Designing a nanobody against ribosomal protein uS7

The target is a uS7 domain-containing protein, from a family of small ribosomal subunit proteins.

Target sequence: MEFVEEAFKIIEKKTKENPIKVFVKAIENAAPREEVVSIEYGGARYPKAVECAPQRRIDLALRYFVQGAYHSCFNKKKSFAESLAEEIINAYNLNKNSFAITKKLELERQADSAR

Starting nanobody: EVQLVESGGGLVQAGDSLRLSCTASGRSVSTIVVAWFRQAPGKEREFVSVIDPRFEFTDYADSVRGRFSISADSAKNTVYLQMNSLKPEDTAVYYCAVIENIAHAIVDDEESYDHWGQGTQVTVSS

Modelled complex:
Amino acid sequence: MEFVEEAFKIIEKKTKENPIKVFVKAIENAAPREEVVSIEYGGARYPKAVECAPQRRIDLALRYFVQGAYHSCFNKKKSFAESLAEEIINAYNLNKNSFAITKKLELERQADSAR
Amino acid sequence: EVQLVESGGGLVQAGDSLRLSCTASGRSVSTIVVAWFRQAPGKEREFVSVIDPRFEFTDYADSVRGRFSISADSAKNTVYLQMNSLKPEDTAVYYCAVIENIAHAIVDDEESYDHWGQGTQVTVSS
Repeated sequence: MEFVEEAFKIIEKKTKENPIKVFVKAIENAAPREEVVSIEYGGARYPKAVECAPQRRIDLALRYFVQGAYHSCFNKKKSFAESLAEEIINAYNLNKNSFAITKKLELERQADSAR
Repeated sequence: EVQLVESGGGLVQAGDSLRLSCTASGRSVSTIVVAWFRQAPGKEREFVSVIDPRFEFTDYADSVRGRFSISADSAKNTVYLQMNSLKPEDTAVYYCAVIENIAHAIVDDEESYDHWGQGTQVTVSS
């Protein structure tokens, strides 16, 4: 909660935009539409592409924003809130430096291959 | 207020496994950031591993990556550190610690941690 409020202050300062607008667009950009699950058949495992439910898409985007923020602040001189703000801004701009954007593209490539 | 109690330490031989427990009270481990640090004799305390269950995040110091695994059990309000393929270099007092507010935290920096357990000794003989 508190770290989200701090990140939004940083987003507003850096982008000069409404941080809720930036955040919503970042989620839209980073939310995967499909993912791969493993199914077992005859003792072997096979990948299968499935559509992400709308709530799961949002949950995955948020999880990736936070995971990206952790990776960015670990062993680095950035606070978690600053790292989260950068991650959201990068996703908002479709910047491939975003962990969430990279992860979405990876998941969607895997789903494409499993069709 | 969060209180932490470590357990599961002991004397083992190189190559053995051991599981440490960090039981919390005052807060649910599923809502906070929990880490393990260790301090070998004559050395500074160093980061070992961290978990944030809210976002399915874990990470490890390079020296233990691939050998140690961190997990949480919300029903027991406990975080575990599974230590496999133990080496004499892993000999240390192991501490669990928590961050309640991560906004300004640097996750592998002990100064970011608000509450600490008393520690549990792990000794790995050759």

The site spans the target's N-terminal helix, a helix running through Arg63, Tyr70 and Phe74, and the stretch leading to Phe80 and Ala81. The nanobody meets it mainly through CDR2 and CDR3. Both chains are numbered sequentially, without antibody numbering. All structures and outcomes here are computed estimates, not measurements. Each candidate makes replacements in the best design so far and is compared with it.

Does F57N/I102T help or hurt? Binder Phe57 in CDR2 lies against target Gln67, Tyr70 and His71, and Ile102 in CDR3 against target Phe3 and Phe80. Prediction: it hurts badly. No reliable pose emerges, plausibly because two small polar side chains cover these aromatic patches poorly.

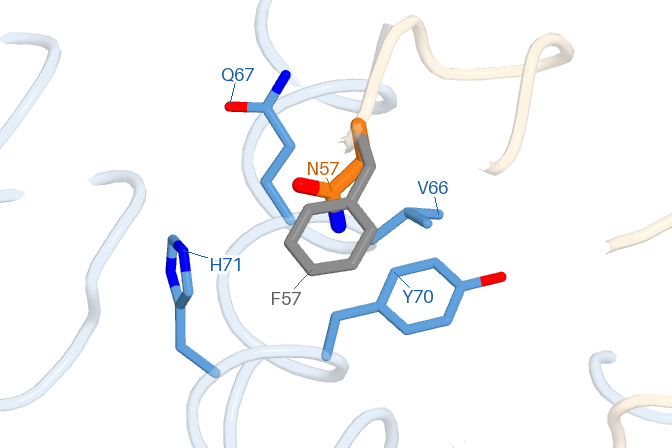
F57N overlaid on the starting pose near target Gln67, Tyr70 and His71, with the old side chain gray, the new orange and the target blue. These views use one predicted model apiece and draw its polar contacts as dashes; the text counts only contacts that most of the models share.

How does F57I/I102V/D108S compare? Besides the same two positions, it changes CDR3 Asp108, which touches target Phe74 and hydrogen-bonds to the Asn75 backbone. Prediction: it probably underperforms. The pose is uncertain, but hydrophobicity alone may not make up for lost size and shape.

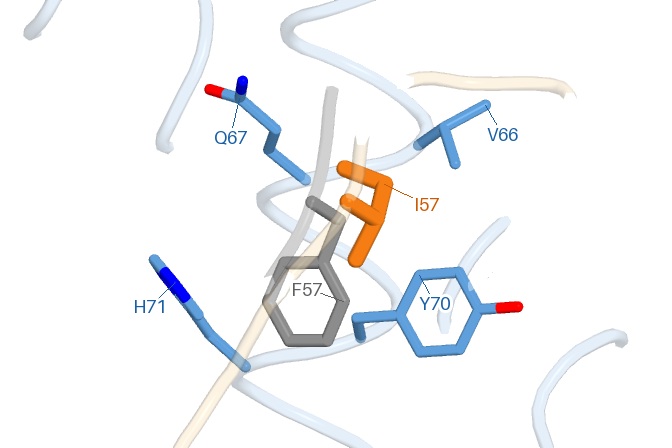
F57I near target Gln67, Tyr70 and His71.

Is E56Q/F57W/A105Y harmful or helpful? Binder Glu56, beside Phe57, forms a salt bridge with target Arg63, while CDR3 Ala105 shares a backbone hydrogen bond with target Phe80. Prediction: very harmful, apparently. The binder cannot be placed reliably. Glutamine forfeits the charge pair, and either large ring might crowd the interface.

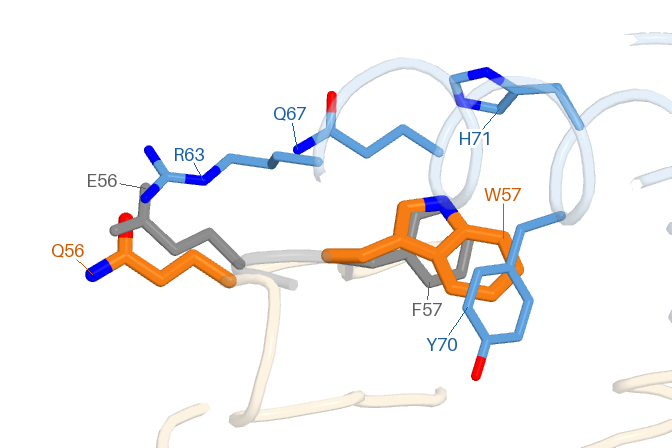
E56Q/F57W overlaid on the starting pose near target Arg63, Tyr70 and His71.

Should V33K/D52I/F57W be avoided? All three binder positions border target Tyr70: CDR1 Val33 grazes it, CDR2 Asp52 hydrogen-bonds to it, and Phe57 rests against it. Prediction: yes, binding drops sharply. No dependable pose remains. Isoleucine cannot supply that hydrogen bond, though the other replacements may also matter.

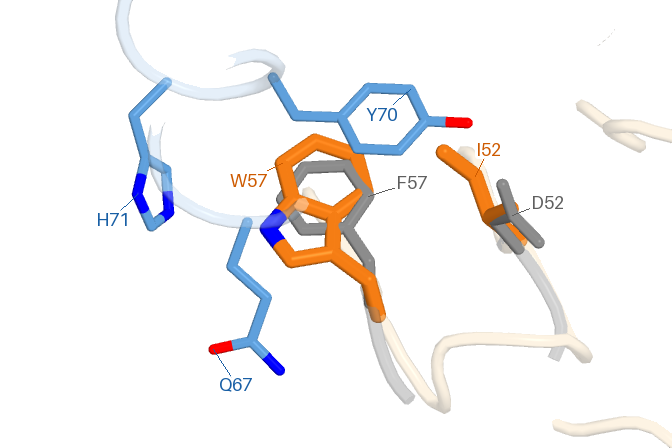
D52I/F57W overlaid on the starting pose near target Gln67, Tyr70 and His71.

Does E56W/F57M help or hurt? Binder Glu56 pairs with target Arg63, and Phe57 covers target Tyr70 and His71. Prediction: it hurts. The binding mode is unresolved, perhaps because the salt bridge and the ring at 57 disappear together.

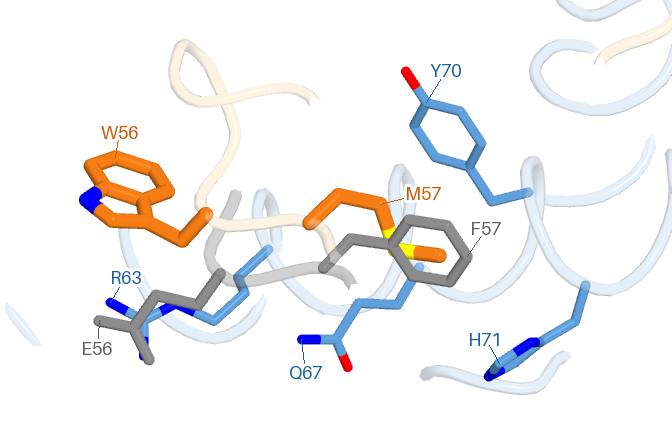
E56W/F57M near target Arg63, Tyr70 and His71.

How does R54F/E56L/A103I compare? Binder Arg54 skims target Tyr70, Glu56 holds the salt bridge, and CDR3 Ala103 touches target Phe3 while bonding backbone to backbone with Ala81. Prediction: it probably underperforms by a wide margin. With no trustworthy pose, the lost charge pair and extra bulk at 103 are only suspects.

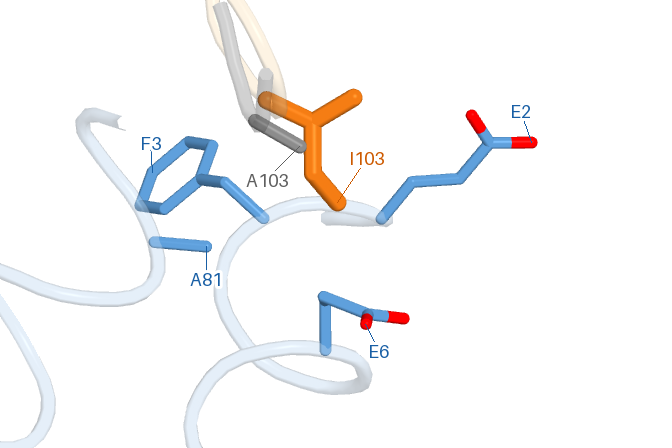
A103I near target Phe3, Glu6 and Ala81.

Is V33F/D59M/N101R harmful or helpful? Binder Val33, Asp59 and Asn101 only brush target Tyr70, Phe74 and Glu2, respectively. Prediction: harmful, apparently. The pose becomes uncertain, which such light original contacts do not explain.

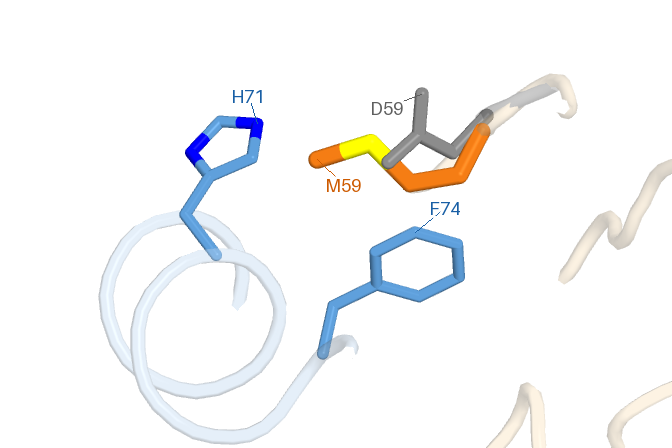
D59M overlaid on the starting pose near target His71 and Phe74.

Should D52N/R54N/H104F be avoided? Binder Asp52 bonds to target Tyr70, Arg54 grazes it, and CDR3 His104 leans on target Glu6. Prediction: yes, binding falls steeply. No pose is convincing. Asparagine may accept the tyrosine's hydrogen bond less well than aspartate, and phenylalanine may suit an acidic neighbor poorly. The starting design still leads.

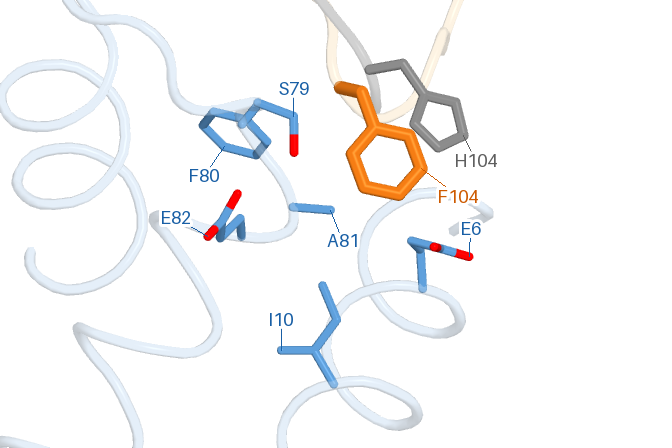
H104F overlaid on the starting pose near target Glu6, Ser79 and Phe80.

Does F57Y/N101D/D108N help or hurt? Binder Phe57 meets target Gln67, Tyr70 and His71, Asn101 brushes target Glu2, and Asp108 bonds to the target's Asn75 backbone. Prediction: it helps, and all three replacements carry forward. Tyr57 keeps Tyr70 and His71, Asp101 has no steady partner, and Asn108 bonds to the Phe74 backbone instead. Binder Ile102 gains contact with target Tyr70, and Ile106 with target Cys73. CDR3 may be seated better, but no replacement can be credited alone.

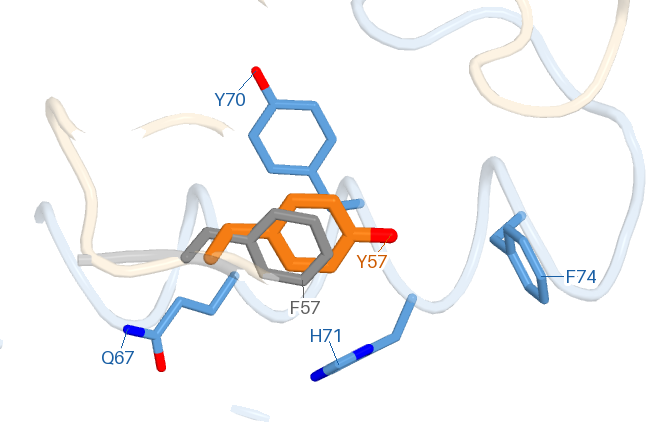
F57Y near target Gln67, Tyr70, His71 and Phe74.

How does A103S/H104N/A105G compare? Binder Ala103 now touches target Phe3 and Glu6, and His104 grazes target Glu6 and Ser79. Ala103 and Ala105 make the backbone bonds to target Ala81 and Phe80. Prediction: it probably outperforms the best design so far, and replaces it. Both bonds survive, Ser103 adds one to the Phe3 backbone, and Asn104 just brushes Ser79. Binder Asp101 reaches target Glu2, though the new Ile102 contact and Asn108 bond lapse. Small side chains plausibly let this loop lie close.

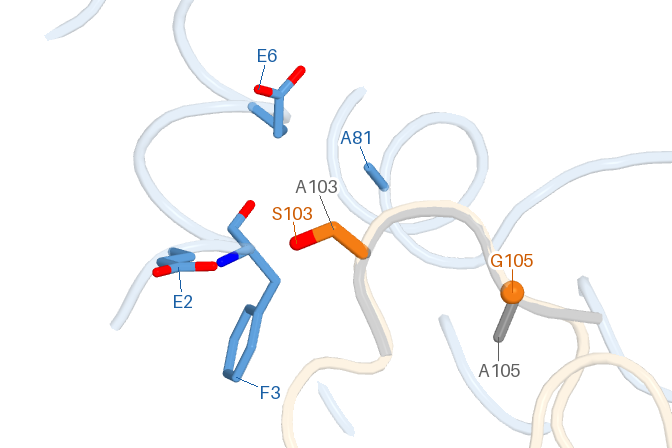
A103S/A105G near target Glu2, Phe3, Glu6 and Ala81.

Is S103L/N104D/G105L harmful or helpful? Binder Ser103 bonds to the target backbone at Phe3 and Ala81, Asn104 skims target Ser79, and Gly105 bonds to target Phe80. Prediction: very harmful, apparently. Leu103 bonds to the Phe80 and Ala81 backbone but loses the Phe3 bond. Leu105 makes only glancing contacts, Asp104 still skims Ser79, and binder Val107 leaves target Cys73. The leucines' bulk likely shifts the loop.

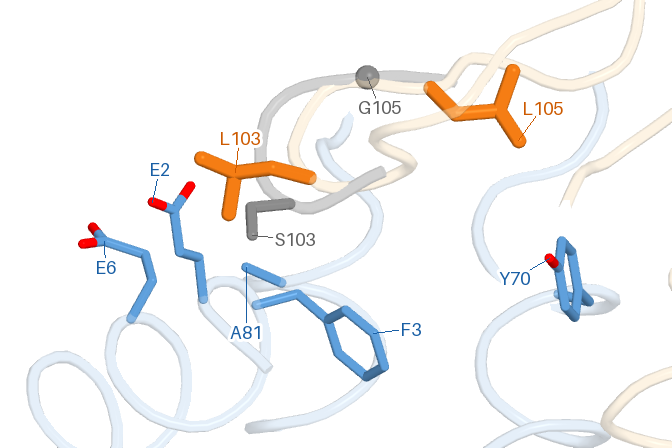
S103L/G105L near target Phe3, Glu6, Tyr70 and Ala81.

Should Y57F/I106H be avoided? Binder Tyr57 rests on target Tyr70 and His71, while CDR3 Ile106 lightly touches target Cys73 and the loop from Asn75 to Ser79. Prediction: yes, binding drops. Phe57 regains Gln67, and His106 bonds to the backbone of Cys73, Lys76 and Lys78. However, binder Gly105 loses its bond to target Phe80, and Asp59 leaves target Phe74. The new bonds may come at the cost of the loop's seating.

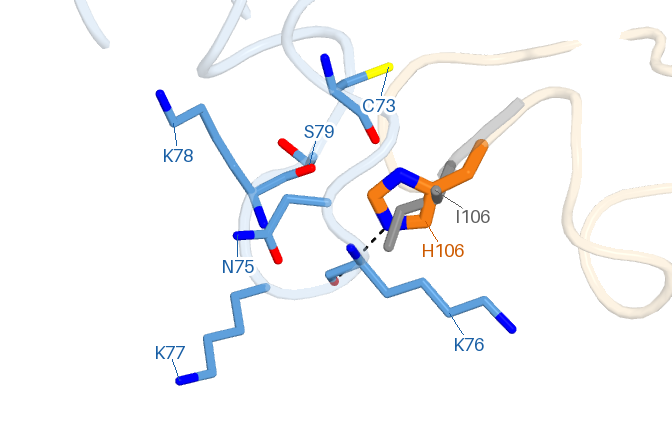
I106H near target Cys73, Lys76 and Lys78.

Does P53W/E111D help or hurt? Neither binder Pro53 in CDR2 nor Glu111 in CDR3 touches the target steadily. Prediction: it helps, and both replacements are kept. The new residues also lack steady contacts, so the interface does not explain the gain. An effect on loop shape is possible.

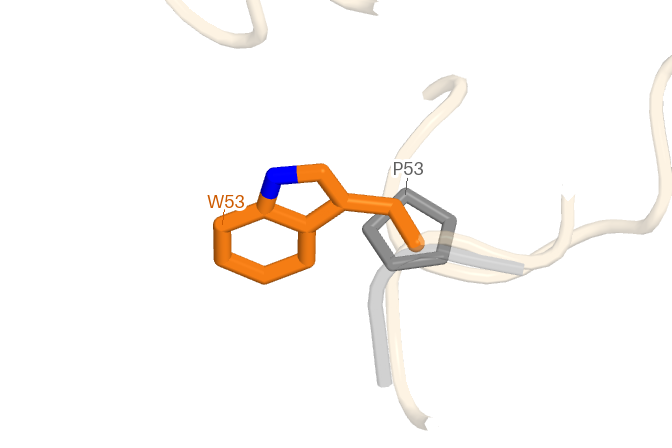
P53W, with no target residue close enough to draw.

How does F55M/I106V compare? Binder Phe55 in CDR2 nestles against target Met1, Phe3 and Val66, and Ile106 now against target Cys73, Lys77 and Lys78. Prediction: it probably underperforms. Met55 trades Phe3 for Arg63, and Val106 only grazes the target. Binder Ile102 and Ser103 lose, respectively, their contact and hydrogen bond with target Phe3, suggesting that the cluster around it loosens.

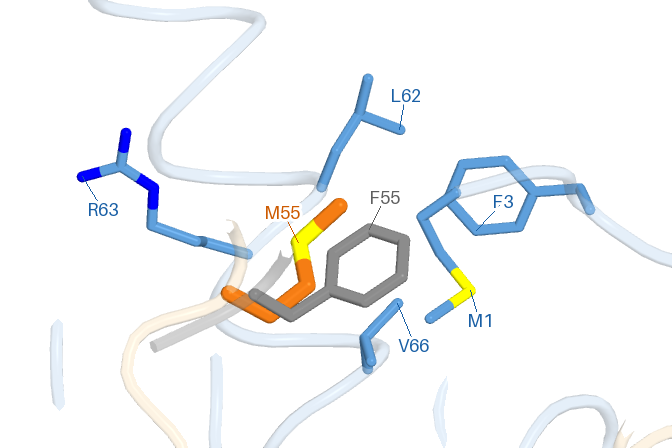
F55M near target Met1, Phe3, Arg63 and Val66.

Is D52F/Y57F/I102V harmful or helpful? Binder Asp52 and Tyr57 both engage target Tyr70, and Ile102 spans target Phe3 and Phe80. Prediction: very harmful, apparently. No reliable pose is found. Phenylalanine at 52 removes the hydrogen bond and may crowd Tyr70, while valine shortens the reach at 102.

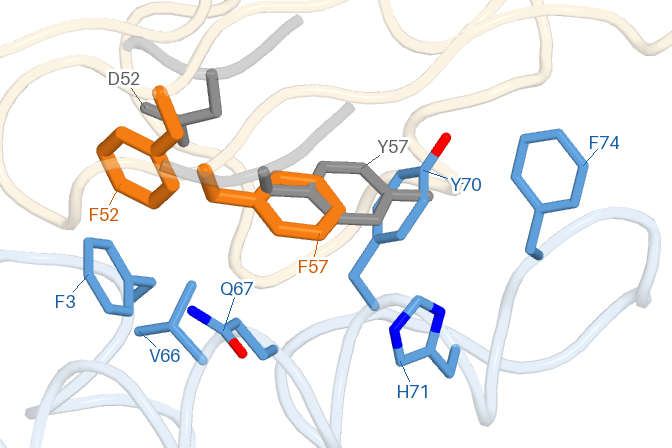
D52F/Y57F near target Gln67, Tyr70, His71 and Phe74.

Should D59E/I102A be avoided? Binder Asp59 touches target Phe74, and Ile102 sits against target Phe3 and Phe80. Prediction: yes, binding drops sharply. Glu59 keeps its contact, but Ala102 loses Phe3 and scarcely reaches Phe80. Binder Gly105 loses its backbone bond, and Ile106 and Val107 each shed a contact. Ile102 probably anchors CDR3, although it is never replaced alone.

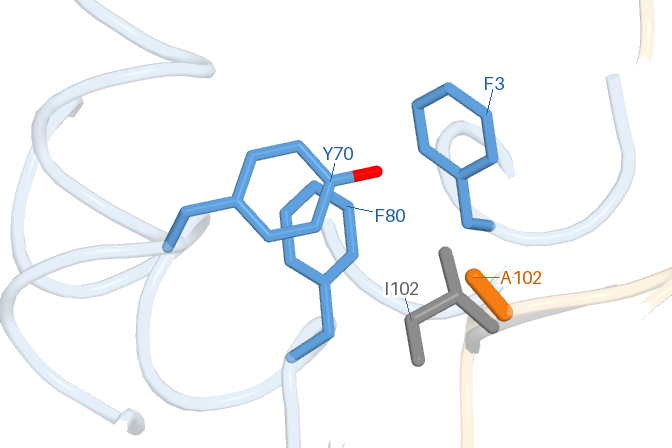
I102A near target Phe3, Tyr70 and Phe80.

The best design overall carries P53W/F57Y/N101D/A103S/H104N/A105G/D108N/E111D. It is predicted to be far better than the start, with a confidently modelled interface.

Final nanobody: EVQLVESGGGLVQAGDSLRLSCTASGRSVSTIVVAWFRQAPGKEREFVSVIDWRFEYTDYADSVRGRFSISADSAKNTVYLQMNSLKPEDTAVYYCAVIEDISNGIVNDEDSYDHWGQGTQVTVSS

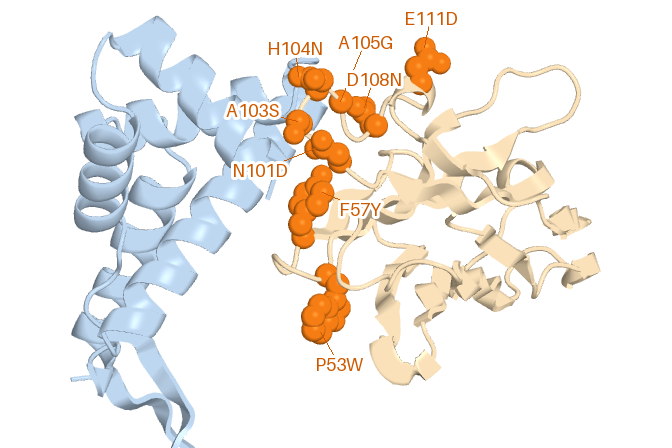
The final complex, with the target pale blue, the binder pale orange and changed side chains as orange spheres.

The predictions favor covering the target's aromatic residues: binder Phe55 and Ile102 around Phe3, Ile102 also against Phe80, and Tyr57 against Tyr70 and His71. Binder Val107 and Ile106 supply hydrophobic contact around target Cys73, while framework Phe47, Asp59, Val107 and Asn108 meet target Phe74. The favored polar anchors are binder Asp52, bonding to target Tyr70, and Glu56, pairing with target Arg63. Small residues at binder 103 and 105, here serine and glycine, suit the backbone pairing with target Ala81 and Phe80.

The predictions disfavor shrinking binder Ile102, replacing Asp52 or Glu56, losing the ring at 55 or 57, and putting tryptophan at 57 or bulky residues at 103 and 105. Every candidate changes several positions, so these preferences are inferred from combinations.